# What Does a DUF211 Protein Ask of an Antibody?

The target is a DUF211 domain-containing protein from a Thermoproteota archaeon: MLLGLSSNSKEDSNKKISITRLVFDVVKPHKPDIVELSEAIAKLNGVKRVDIDVKDYDSNIERLRLVTVGDSLDLEIIKKTIKEYGGNVASLDGVSTLGESEEEK

The starting design is an antibody Fv, heavy-chain then light-chain, each numbered sequentially: VH: EVQLLESGGGLVRPGGSLRLSCAASEFTIEDYIMVWVRQAPGKGLEWVSAIIAVLSITYYADSVKSRFTISRDNSKNTLYLQMNSLRAEDTAVYYCARRDSSGSLSFDLWGRGTLVTVSS VL: QSVLTQPPSVSAAPGQKVAVSCSGSSSNIGGSFVSWYQQLPGTAPKLLIYDSNKRPSGIPDRFSGSKSGTSATLGITGLQTGDEADYYCGTVGSSAGSLVFGGGTRLTVL

Backbone model:
């Protein structure tokens, strides 16, 4: 009876979960610039589009709405990339998630 | 203890090559932006090269571009600087440094440095 | 050649105070945070101030930093002979991986 108990993963279902869109509220200094940040995020696996809009700014910092769109987006890797480029995620303001069955392939 | 230790410095002739190593203790080098900074005798600090953690994107100062290559071996927890076509002006103490993970754009851990002397 | 300008030297007596300036432009200091590094004779640099005005753990509060426009200032009060060192300002360069430094300021405590 105990021999039949293996580790059980929430990923054992026949449905794959894919994050397709993430929206971040980001605070960062003006440098490095948003062009460099957008290019870095666009290079990450699964990312198809990056949109960054400056919503507010002062002499020291800028506030950004940062949208990533793609397939199977990795939240933690994107957040780490934002930090490497001087940004701090103040909040995660949006998420889109898609469920797919392997039978549909 | 958390530390960085450079090695591989020495005397080399102009046009020669050296490879510097920077071994990290008690933290995972793969998780951090790592840099090389040099200091010529009696002079100030000069940034040389960097490697980004997530994408391993590399950056180089114009003075060393195409001659130097930064890399790391995560299985050995070690950063490298391959220096080719060395010139007299490359003579310096070479430091490796770790960038703070909080996004502060500052370098919170430095090695002791290794001396590279380029002389005929 | 340094894009950030620091005085070559400053001096003051023990117990006094001193300011070390760092002048840049809108393309460096004006657009980012400033860090300060202490280099004691014969040693590696050590982070002293980050994010223009914050101290790492272990740095006493007699060290302070500020930034205004395109300039930054390191303030040191209650000077001690052990503060005799070279001080460098730094900020992010043209890319996320790059860094520019000031030319350094030698502090002498007389």
């Amino acid at each position: 009876m105990l021999l039949g108990l293996s580790s059980n993963s929430k990923e054992d279902s026949n449905k794959k979960i894919s994050i397709t869109r993430l929206v971040f509220d980001v605070v960062k200094p003006h440098k490095p610039d948003i062009v460099e940040l957008s290019e870095a995020i666009a290079k990450l696996n699964g990312v198809k589009r990056v949109d960054i809009d400056v919503k507010d700014y002062d002499s020291n910092i800028e506030r950004l709405r940062l949208v990533t769109v793609g397939d199977s987006l990795d939240l933690e890797i994107i957040k780490k990339t934002i930090k490497e480029y001087g940004g701090n995620v103040a909040s995660l303001d949006g998420v889109s998630t898609l469920g797919e069955s392997e039978e549909e392939k | 203890e958390v530390q960085l230790l450079e090695s591989g410095g020495g005397l080399v002739r102009p046009g020669g090559s050296l490879r510097l190593s920077c071994a990290a203790s008690e933290f995972t080098i793969e998780d951090y932006i790592m840099v090389w900074v040099r200091q010529a005798p009696g002079k100030g600090l000069e940034w040389v090269s960097a490697i980004i953690a997530v994408l391993s994107i590399t950056y180089y100062a114009d003075s060393v571009k195409s001659r130097f290559t930064i890399s790391r071996d995560n299985s050995k927890n070690t950063l490298y600087l391959q220096m080719n076509s060395l010139r007299a002006e490359d003579t310096a103490v070479y430091y490796c440094a770790r960038r703070d993970s909080s996004g502060s754009l500052s370098f919170d851990l430095w090695g002791r440095g290794t001396l590279v002397t380029v002389s005929s | 050649q340094s894009v950030l300008t620091q005085p070559p030297s400053v001096s003051a007596a023990p117990g006094q105070k001193v300011a070390v300036s760092c002048s840049g432009s809108s393309s460096n200091i004006g657009g980012s945070f400033v860090s300060w590094y202490q280099q004691l004779p014969g040693t590696a640099p050590k982070l002293l101030i980050y994010d223009s005005n914050k101290r790492p753990s272990g740095i006493p509060d007699r060290f302070s930093g500020s930034k205004s426009g395109t300039s930054a200032t390191l303030g040191i009060t209650g000077l001690q002979t052990g503060d005799e060192a070279d001080y460098y300002c730094g900020t992010v360069g043209s890319s996320a991986g790059s860094l520019v430094f000031g030319g350094g300021t030698r502090l002498t405590v007389l």

Nothing here was measured in a lab: the structures are computed, and each effect is called from how a structure prediction model scores the interface.

## 1. Heavy-chain Ile33 and Ile52

Problem: In the baseline, heavy-chain Ile33 (CDR-H1) packs against the target's Glu84, while heavy-chain Ile52 (CDR-H2) only grazes Glu84 and Tyr85. Take I33G and I52W together. What is your verdict: a help, a hindrance, or neither for binding the target?

Solution: A hindrance, and a large one, by prediction. The baseline stays as it was. The model finds no clear placement for either new residue. Glycine gives up Ile33's greasy side chain and tryptophan adds much bulk, so either could be to blame; the pair can't be separated.

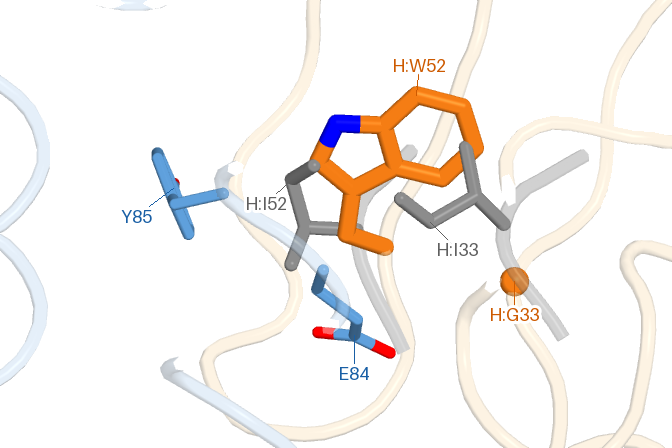
Close-up of heavy-chain I52W and I33G, with old side chains gray, new ones orange and the target's Glu84 and Tyr85 blue. Only one of the repeated predictions is pictured each time, with dashes for its possible hydrogen bonds; some don't hold up in repeat predictions, and the text doesn't count them.

## 2. Heavy-chain Ser101

Problem: Heavy-chain Ser101 (CDR-H3) just brushes the target's Lys83. Choose one label for S101H: beneficial, detrimental, or neutral.

Solution: Detrimental, with a large predicted loss, so serine is kept. His101 has no reliable position in the model. Histidine is far bulkier than serine, which may disturb the loop, but the contacts don't settle the matter.

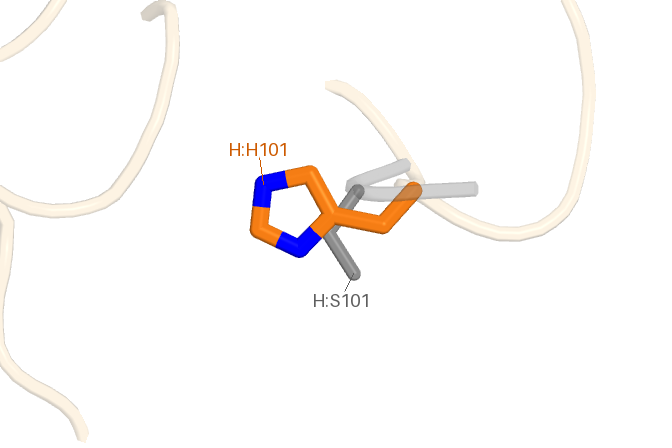
Close-up of heavy-chain S101H, the variant laid onto the earlier design's pose; no target residue is close enough to be drawn.

## 3. Heavy-chain Leu55

Problem: Heavy-chain Leu55 (CDR-H2) packs against the target's Ala40, Lys43 and Leu44. We only have budget for variants that improve binding. Does L55D qualify?

Solution: It doesn't; predicted binding drops sharply, and the baseline keeps leucine. No dependable pose emerges for Asp55. Aspartate might have paired with Lys43, but it is small and charged, and probably a poor replacement for leucine beside Ala40 and Leu44.

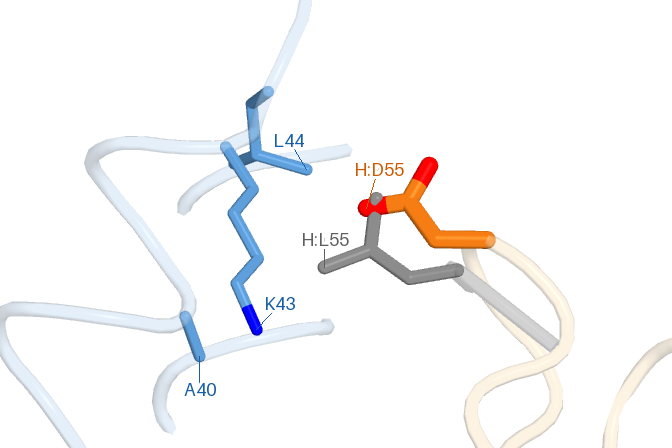
Close-up of heavy-chain L55D, the variant laid onto the earlier design's pose, with the target's Ala40, Lys43 and Leu44.

## 4. Heavy-chain Ser102

Problem: Heavy-chain Ser102 (CDR-H3) lightly touches the target's Lys83 and Asn88. S102T keeps the hydroxyl and adds one methyl group. Is that a help, a hindrance, or neither?

Solution: A hindrance, predicted to be large. Serine remains in the baseline. The model can't place Thr102 with confidence, and such a slight contact doesn't explain so big a fall.

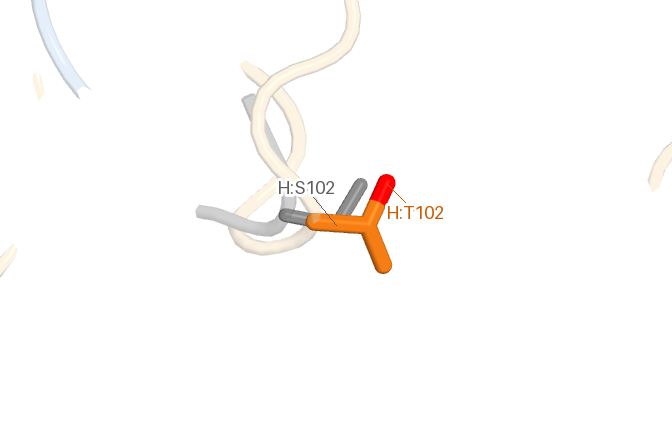
Close-up of heavy-chain S102T; no target residue is close enough to be drawn.

## 5. Light-chain Gly31 and Ser95

Problem: Light-chain Gly31 (CDR-L1) pairs backbone to backbone with the target's His30 and Lys31 through hydrogen bonds. Light-chain Ser95 (CDR-L3) barely reaches Glu36. Now make two changes, G31A and S95G. Which label fits: beneficial, detrimental, or neutral?

Solution: Detrimental, by a wide predicted margin, so neither change is carried forward. Neither new residue gets a trustworthy position. Alanine's added methyl may crowd the backbone pairing at position 31, but S95G came along too, so the blame can't be assigned.

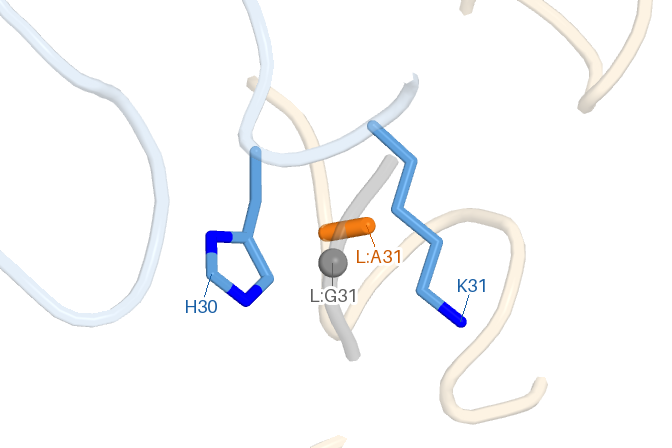
Close-up of light-chain G31A, with the target's His30 and Lys31.

## 6. Heavy-chain Val54

Problem: Heavy-chain Val54 (CDR-H2) packs on the target's Lys80 and Glu84, and its backbone hydrogen-bonds to Glu84. If we can pay only for improvements, does V54Q make the list?

Solution: It doesn't; binding is predicted to go down by a lot. The baseline keeps valine. Gln54 has no settled pose. A likely reason is that glutamine, longer and polar, can't replace valine's compact greasy packing.

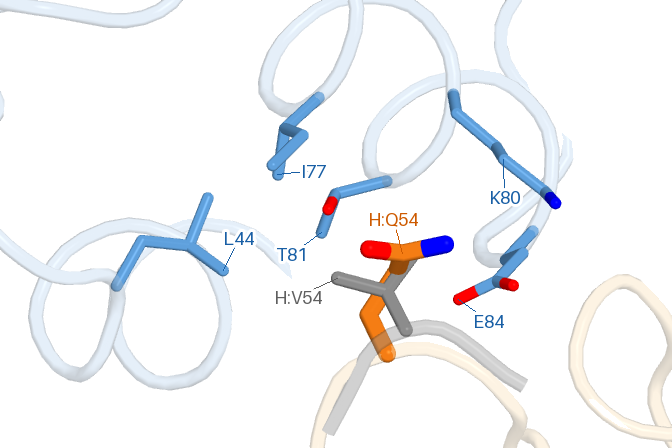
Close-up of heavy-chain V54Q, with the target's Leu44, Ile77, Lys80, Thr81 and Glu84.

## 7. Heavy-chain Ile52, to tyrosine

Problem: Back to heavy-chain Ile52, which only skims the target's Glu84 and Tyr85. What is your verdict on I52Y: help, hindrance, or neither?

Solution: A help, the model predicts, and Tyr52 joins the baseline. It now packs firmly on Glu84 and Tyr85. There are costs: Leu55 loses Ala40, heavy-chain Tyr59 loses its hydrogen bond to Glu36, and light-chain Ala96 trades Pro32 for Glu36. Probably tyrosine's broad aromatic ring gives Tyr85 a larger partner than isoleucine can.

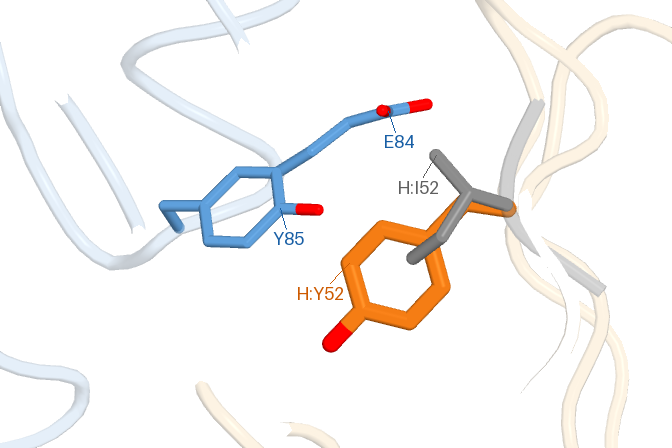
Close-up of heavy-chain I52Y, with the target's Glu84 and Tyr85.

## 8. Light-chain Val92

Problem: Light-chain Val92 (CDR-L3) packs on the target's Lys31. Label V92Q: beneficial, detrimental, or neutral?

Solution: Beneficial, as predicted, and Gln92 enters the baseline beside Tyr52. It packs on both Lys31 and Pro32. Nearby, light-chain Ala96 gains packing on Pro32 and Tyr85 and a backbone hydrogen bond to Glu36. Glutamine is longer than valine and polar, which plausibly suits a site next to a charged lysine.

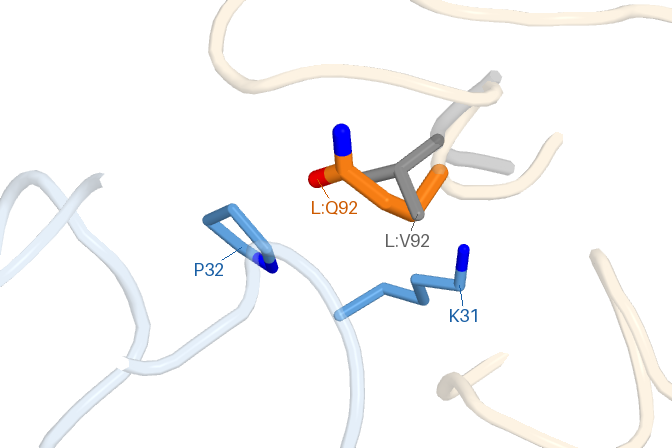
Close-up of light-chain V92Q, with the target's Lys31 and Pro32.

## 9. Heavy-chain Tyr52, to tryptophan

Problem: Heavy-chain Tyr52 now packs on the target's Glu84 and Tyr85. Would a still larger aromatic do better? Our budget covers only gains, so does Y52W qualify?

Solution: It doesn't; predicted binding falls heavily, and tyrosine stays. Trp52 still packs on Glu84 and Tyr85, yet Tyr59 loses a hydrogen bond to Tyr85 and light-chain Gln92 loses its packing on Lys31. Tryptophan's extra size may unsettle the neighbors, so an aromatic ring alone is not enough.

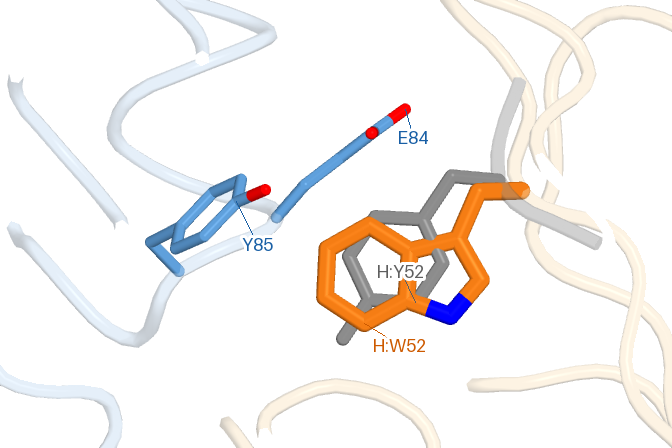
Close-up of heavy-chain Y52W, with the target's Glu84 and Tyr85.

## 10. Heavy-chain Tyr52 and light-chain Ser95

Problem: The same Tyr52, with its packing on the target's Glu84 and Tyr85, becomes leucine in Y52L. Light-chain Ser95, which just grazes Glu36, becomes leucine too, in S95L. Does the pair help, hinder, or do neither?

Solution: It hinders, with a large predicted loss; the baseline takes neither change. The whole pose shifts: Leu52 packs on Pro32 and Leu95 on Lys31. Losing the ring at position 52 may matter, but two changes and a new pose leave the cause open.

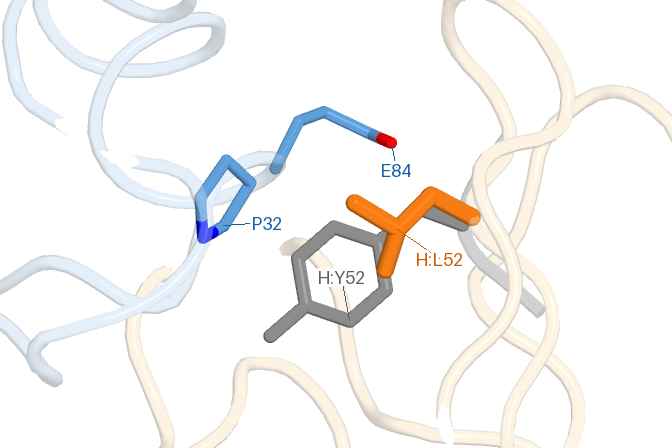
Close-up of heavy-chain Y52L, the old binder laid onto the new pose, with the target's Pro32 and Glu84.

## 11. Heavy-chain Ser101, revisited

Problem: Heavy-chain Ser101 still only brushes the target's Lys83, but the baseline around it now has Tyr52 and Gln92. Choose again for S101H: beneficial, detrimental, or neutral?

Solution: Neutral; the prediction is about the same, so the baseline keeps serine. His101 also just brushes Lys83, which fits a flat result. Why the same change did such harm in the starting design, the contacts don't say.

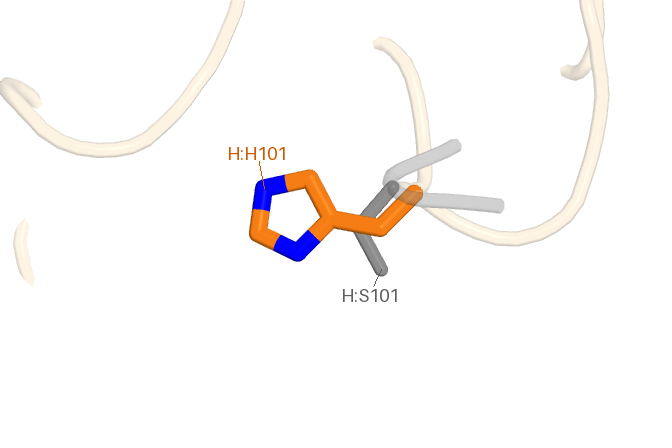
Close-up of heavy-chain S101H; no target residue is close enough to be drawn.

## 12. Heavy-chain Gly103 and Leu105

Problem: Heavy-chain Gly103 (CDR-H3) has slight contact with the target's Lys83 and Gly86. Leu105, further along the loop, has no steady target contact in this baseline. Do G103Y and L105P, made together, earn a place in a budget reserved for better binders?

Solution: They qualify; binding is predicted to go up, and both are carried forward. Tyr103 packs on Val27, Lys28, Pro29 and Asn88 and hydrogen-bonds to Asn88, while light-chain Phe33 gains Asn60. Pro105 still touches nothing steadily. Tyrosine's large, partly polar ring likely supplies contact that glycine cannot, though proline's share is untested.

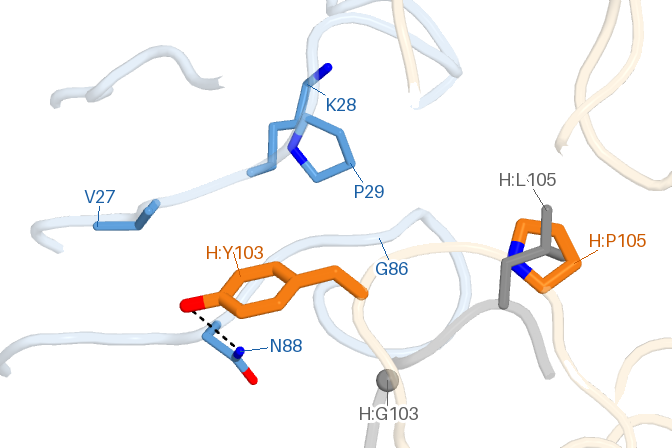
Close-up of heavy-chain G103Y and L105P, the old binder laid onto the new pose, with the target's Val27, Lys28, Pro29, Gly86 and Asn88.

## 13. Heavy-chain Arg99 and Tyr103

Problem: Heavy-chain Arg99 (CDR-H3) lightly meets the target's Lys83 and Glu84. Tyr103 packs on Val27, Lys28, Pro29 and Asn88, with a hydrogen bond to Asn88. What do you say to R99Y plus Y103G: help, hindrance, or neither?

Solution: A hindrance, and predicted to be a large one. The baseline holds on to Arg99 and Tyr103. Gly103 merely grazes Gly86, Tyr99 merely grazes Lys83, and light-chain Phe33 loses Asn60 and Ile61. The lost tyrosine ring is a plausible cause, but R99Y may contribute.

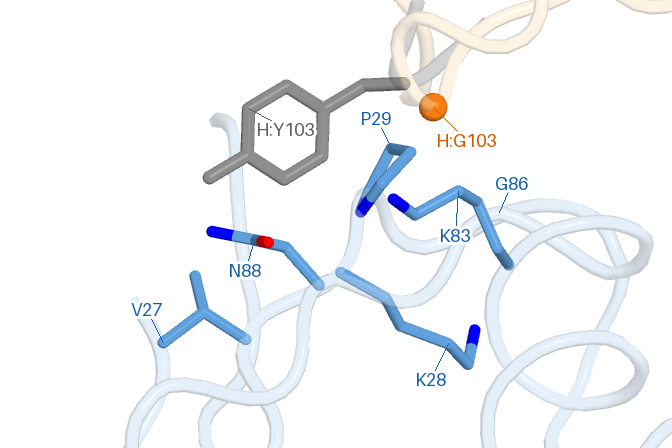
Close-up of heavy-chain Y103G, with the target's Val27, Lys28, Pro29, Lys83, Gly86 and Asn88.

## 14. Heavy-chain Asp31, to proline

Problem: Heavy-chain Asp31 (CDR-H1) forms a salt bridge with the target's Lys80, and its backbone hydrogen-bonds to the same lysine. Pick a label for D31P: beneficial, detrimental, or neutral.

Solution: Detrimental; the model expects plainly weaker binding, and aspartate stays. Pro31 keeps no steady contact with the target. Proline has no charge to offer Lys80, which probably accounts for at least part of the loss.

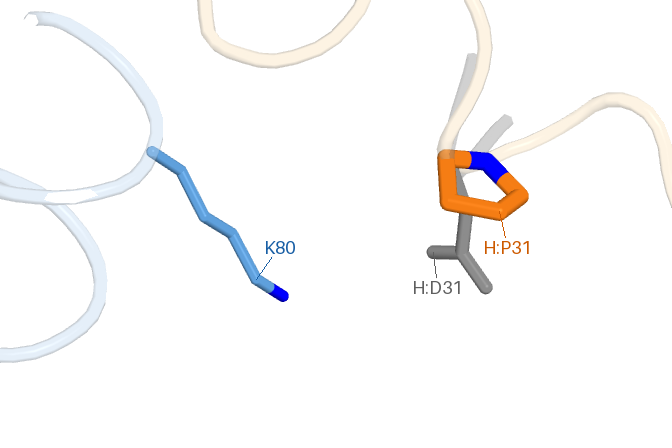
Close-up of heavy-chain D31P, with the target's Lys80.

## 15. Heavy-chain Ser104

Problem: Heavy-chain Ser104 (CDR-H3) makes only faint contact with the target's Pro29. S104Q offers a longer side chain. With money only for improvements, do we buy it?

Solution: We don't; binding is predicted to go down, clearly though not drastically. The baseline keeps serine. Gln104 does pack on Pro29, but neighboring Tyr103 loses its packing on Lys28. The longer side chain may gain its own contact at its neighbor's expense.

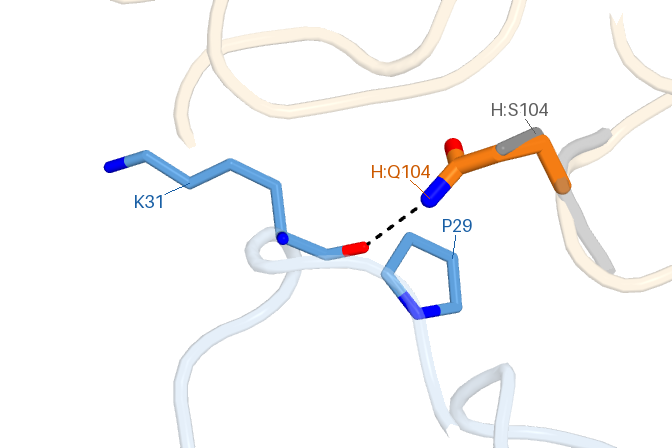
Close-up of heavy-chain S104Q, with the target's Pro29 and Lys31.

## 16. Heavy-chain Asp31, to lysine

Problem: Heavy-chain Asp31 again, with its salt bridge and backbone hydrogen bond to the target's Lys80. D31K reverses the charge. Is it a help, a hindrance, or neither?

Solution: A hindrance, with a large predicted drop; aspartate remains. Lys31 barely meets Lys80, Tyr103 loses Lys28, and light-chain Phe33 loses Asn60. Two positive charges repel, which likely explains why this ranks among the heavy losses while uncharged proline cost less.

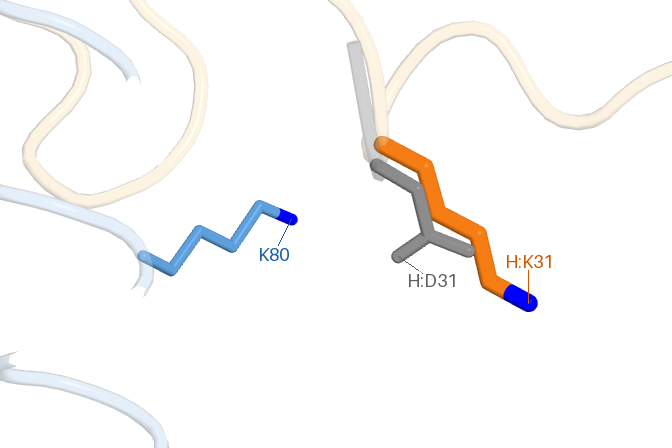
Close-up of heavy-chain D31K, with the target's Lys80.

## The best design

The best design is the baseline set in design 12. It carries heavy-chain I52Y, G103Y and L105P and light-chain V92Q, and is predicted to be far better than the start: VH: EVQLLESGGGLVRPGGSLRLSCAASEFTIEDYIMVWVRQAPGKGLEWVSAIYAVLSITYYADSVKSRFTISRDNSKNTLYLQMNSLRAEDTAVYYCARRDSSYSPSFDLWGRGTLVTVSS VL: QSVLTQPPSVSAAPGQKVAVSCSGSSSNIGGSFVSWYQQLPGTAPKLLIYDSNKRPSGIPDRFSGSKSGTSATLGITGLQTGDEADYYCGTQGSSAGSLVFGGGTRLTVL

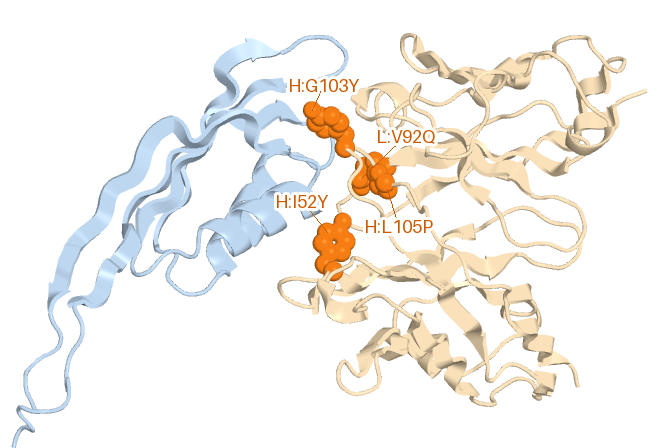
The whole final complex, with the target pale blue, the binder pale orange, and the side chains that differ from the start shown as orange spheres.

## What this target wants from a binder

The predictions favor a heavy chain that meets the target's Lys80, Glu84 and Tyr85. Position 31 wants a negative charge for Lys80: proline costs binding, and lysine costs more. Position 52 wants tyrosine. Isoleucine does less, and tryptophan fails even with its packing intact. Leucine fails too, though only alongside another change. Positions 54 and 55 favor greasy side chains, judging by one polar and one acidic replacement.

In CDR-H3, tyrosine at 103 looks valuable against Val27, Lys28, Pro29 and Asn88, but it was never tested alone. Its neighbors are best kept small: serine beats threonine at 102 and glutamine at 104. At 101, histidine ranges from harmful to harmless depending on the surrounding design.

On the light chain, position 92 favors glutamine over valine beside Lys31 and Pro32. Gly31 is best left alone for its backbone pairing with His30 and Lys31, though its only test was shared. Phe33, on Pro29, Asn60 and Ile61, was never changed.

What to avoid, then: positive charge facing Lys80, polar or acidic swaps at 54 and 55, and extra bulk where the fit is already close.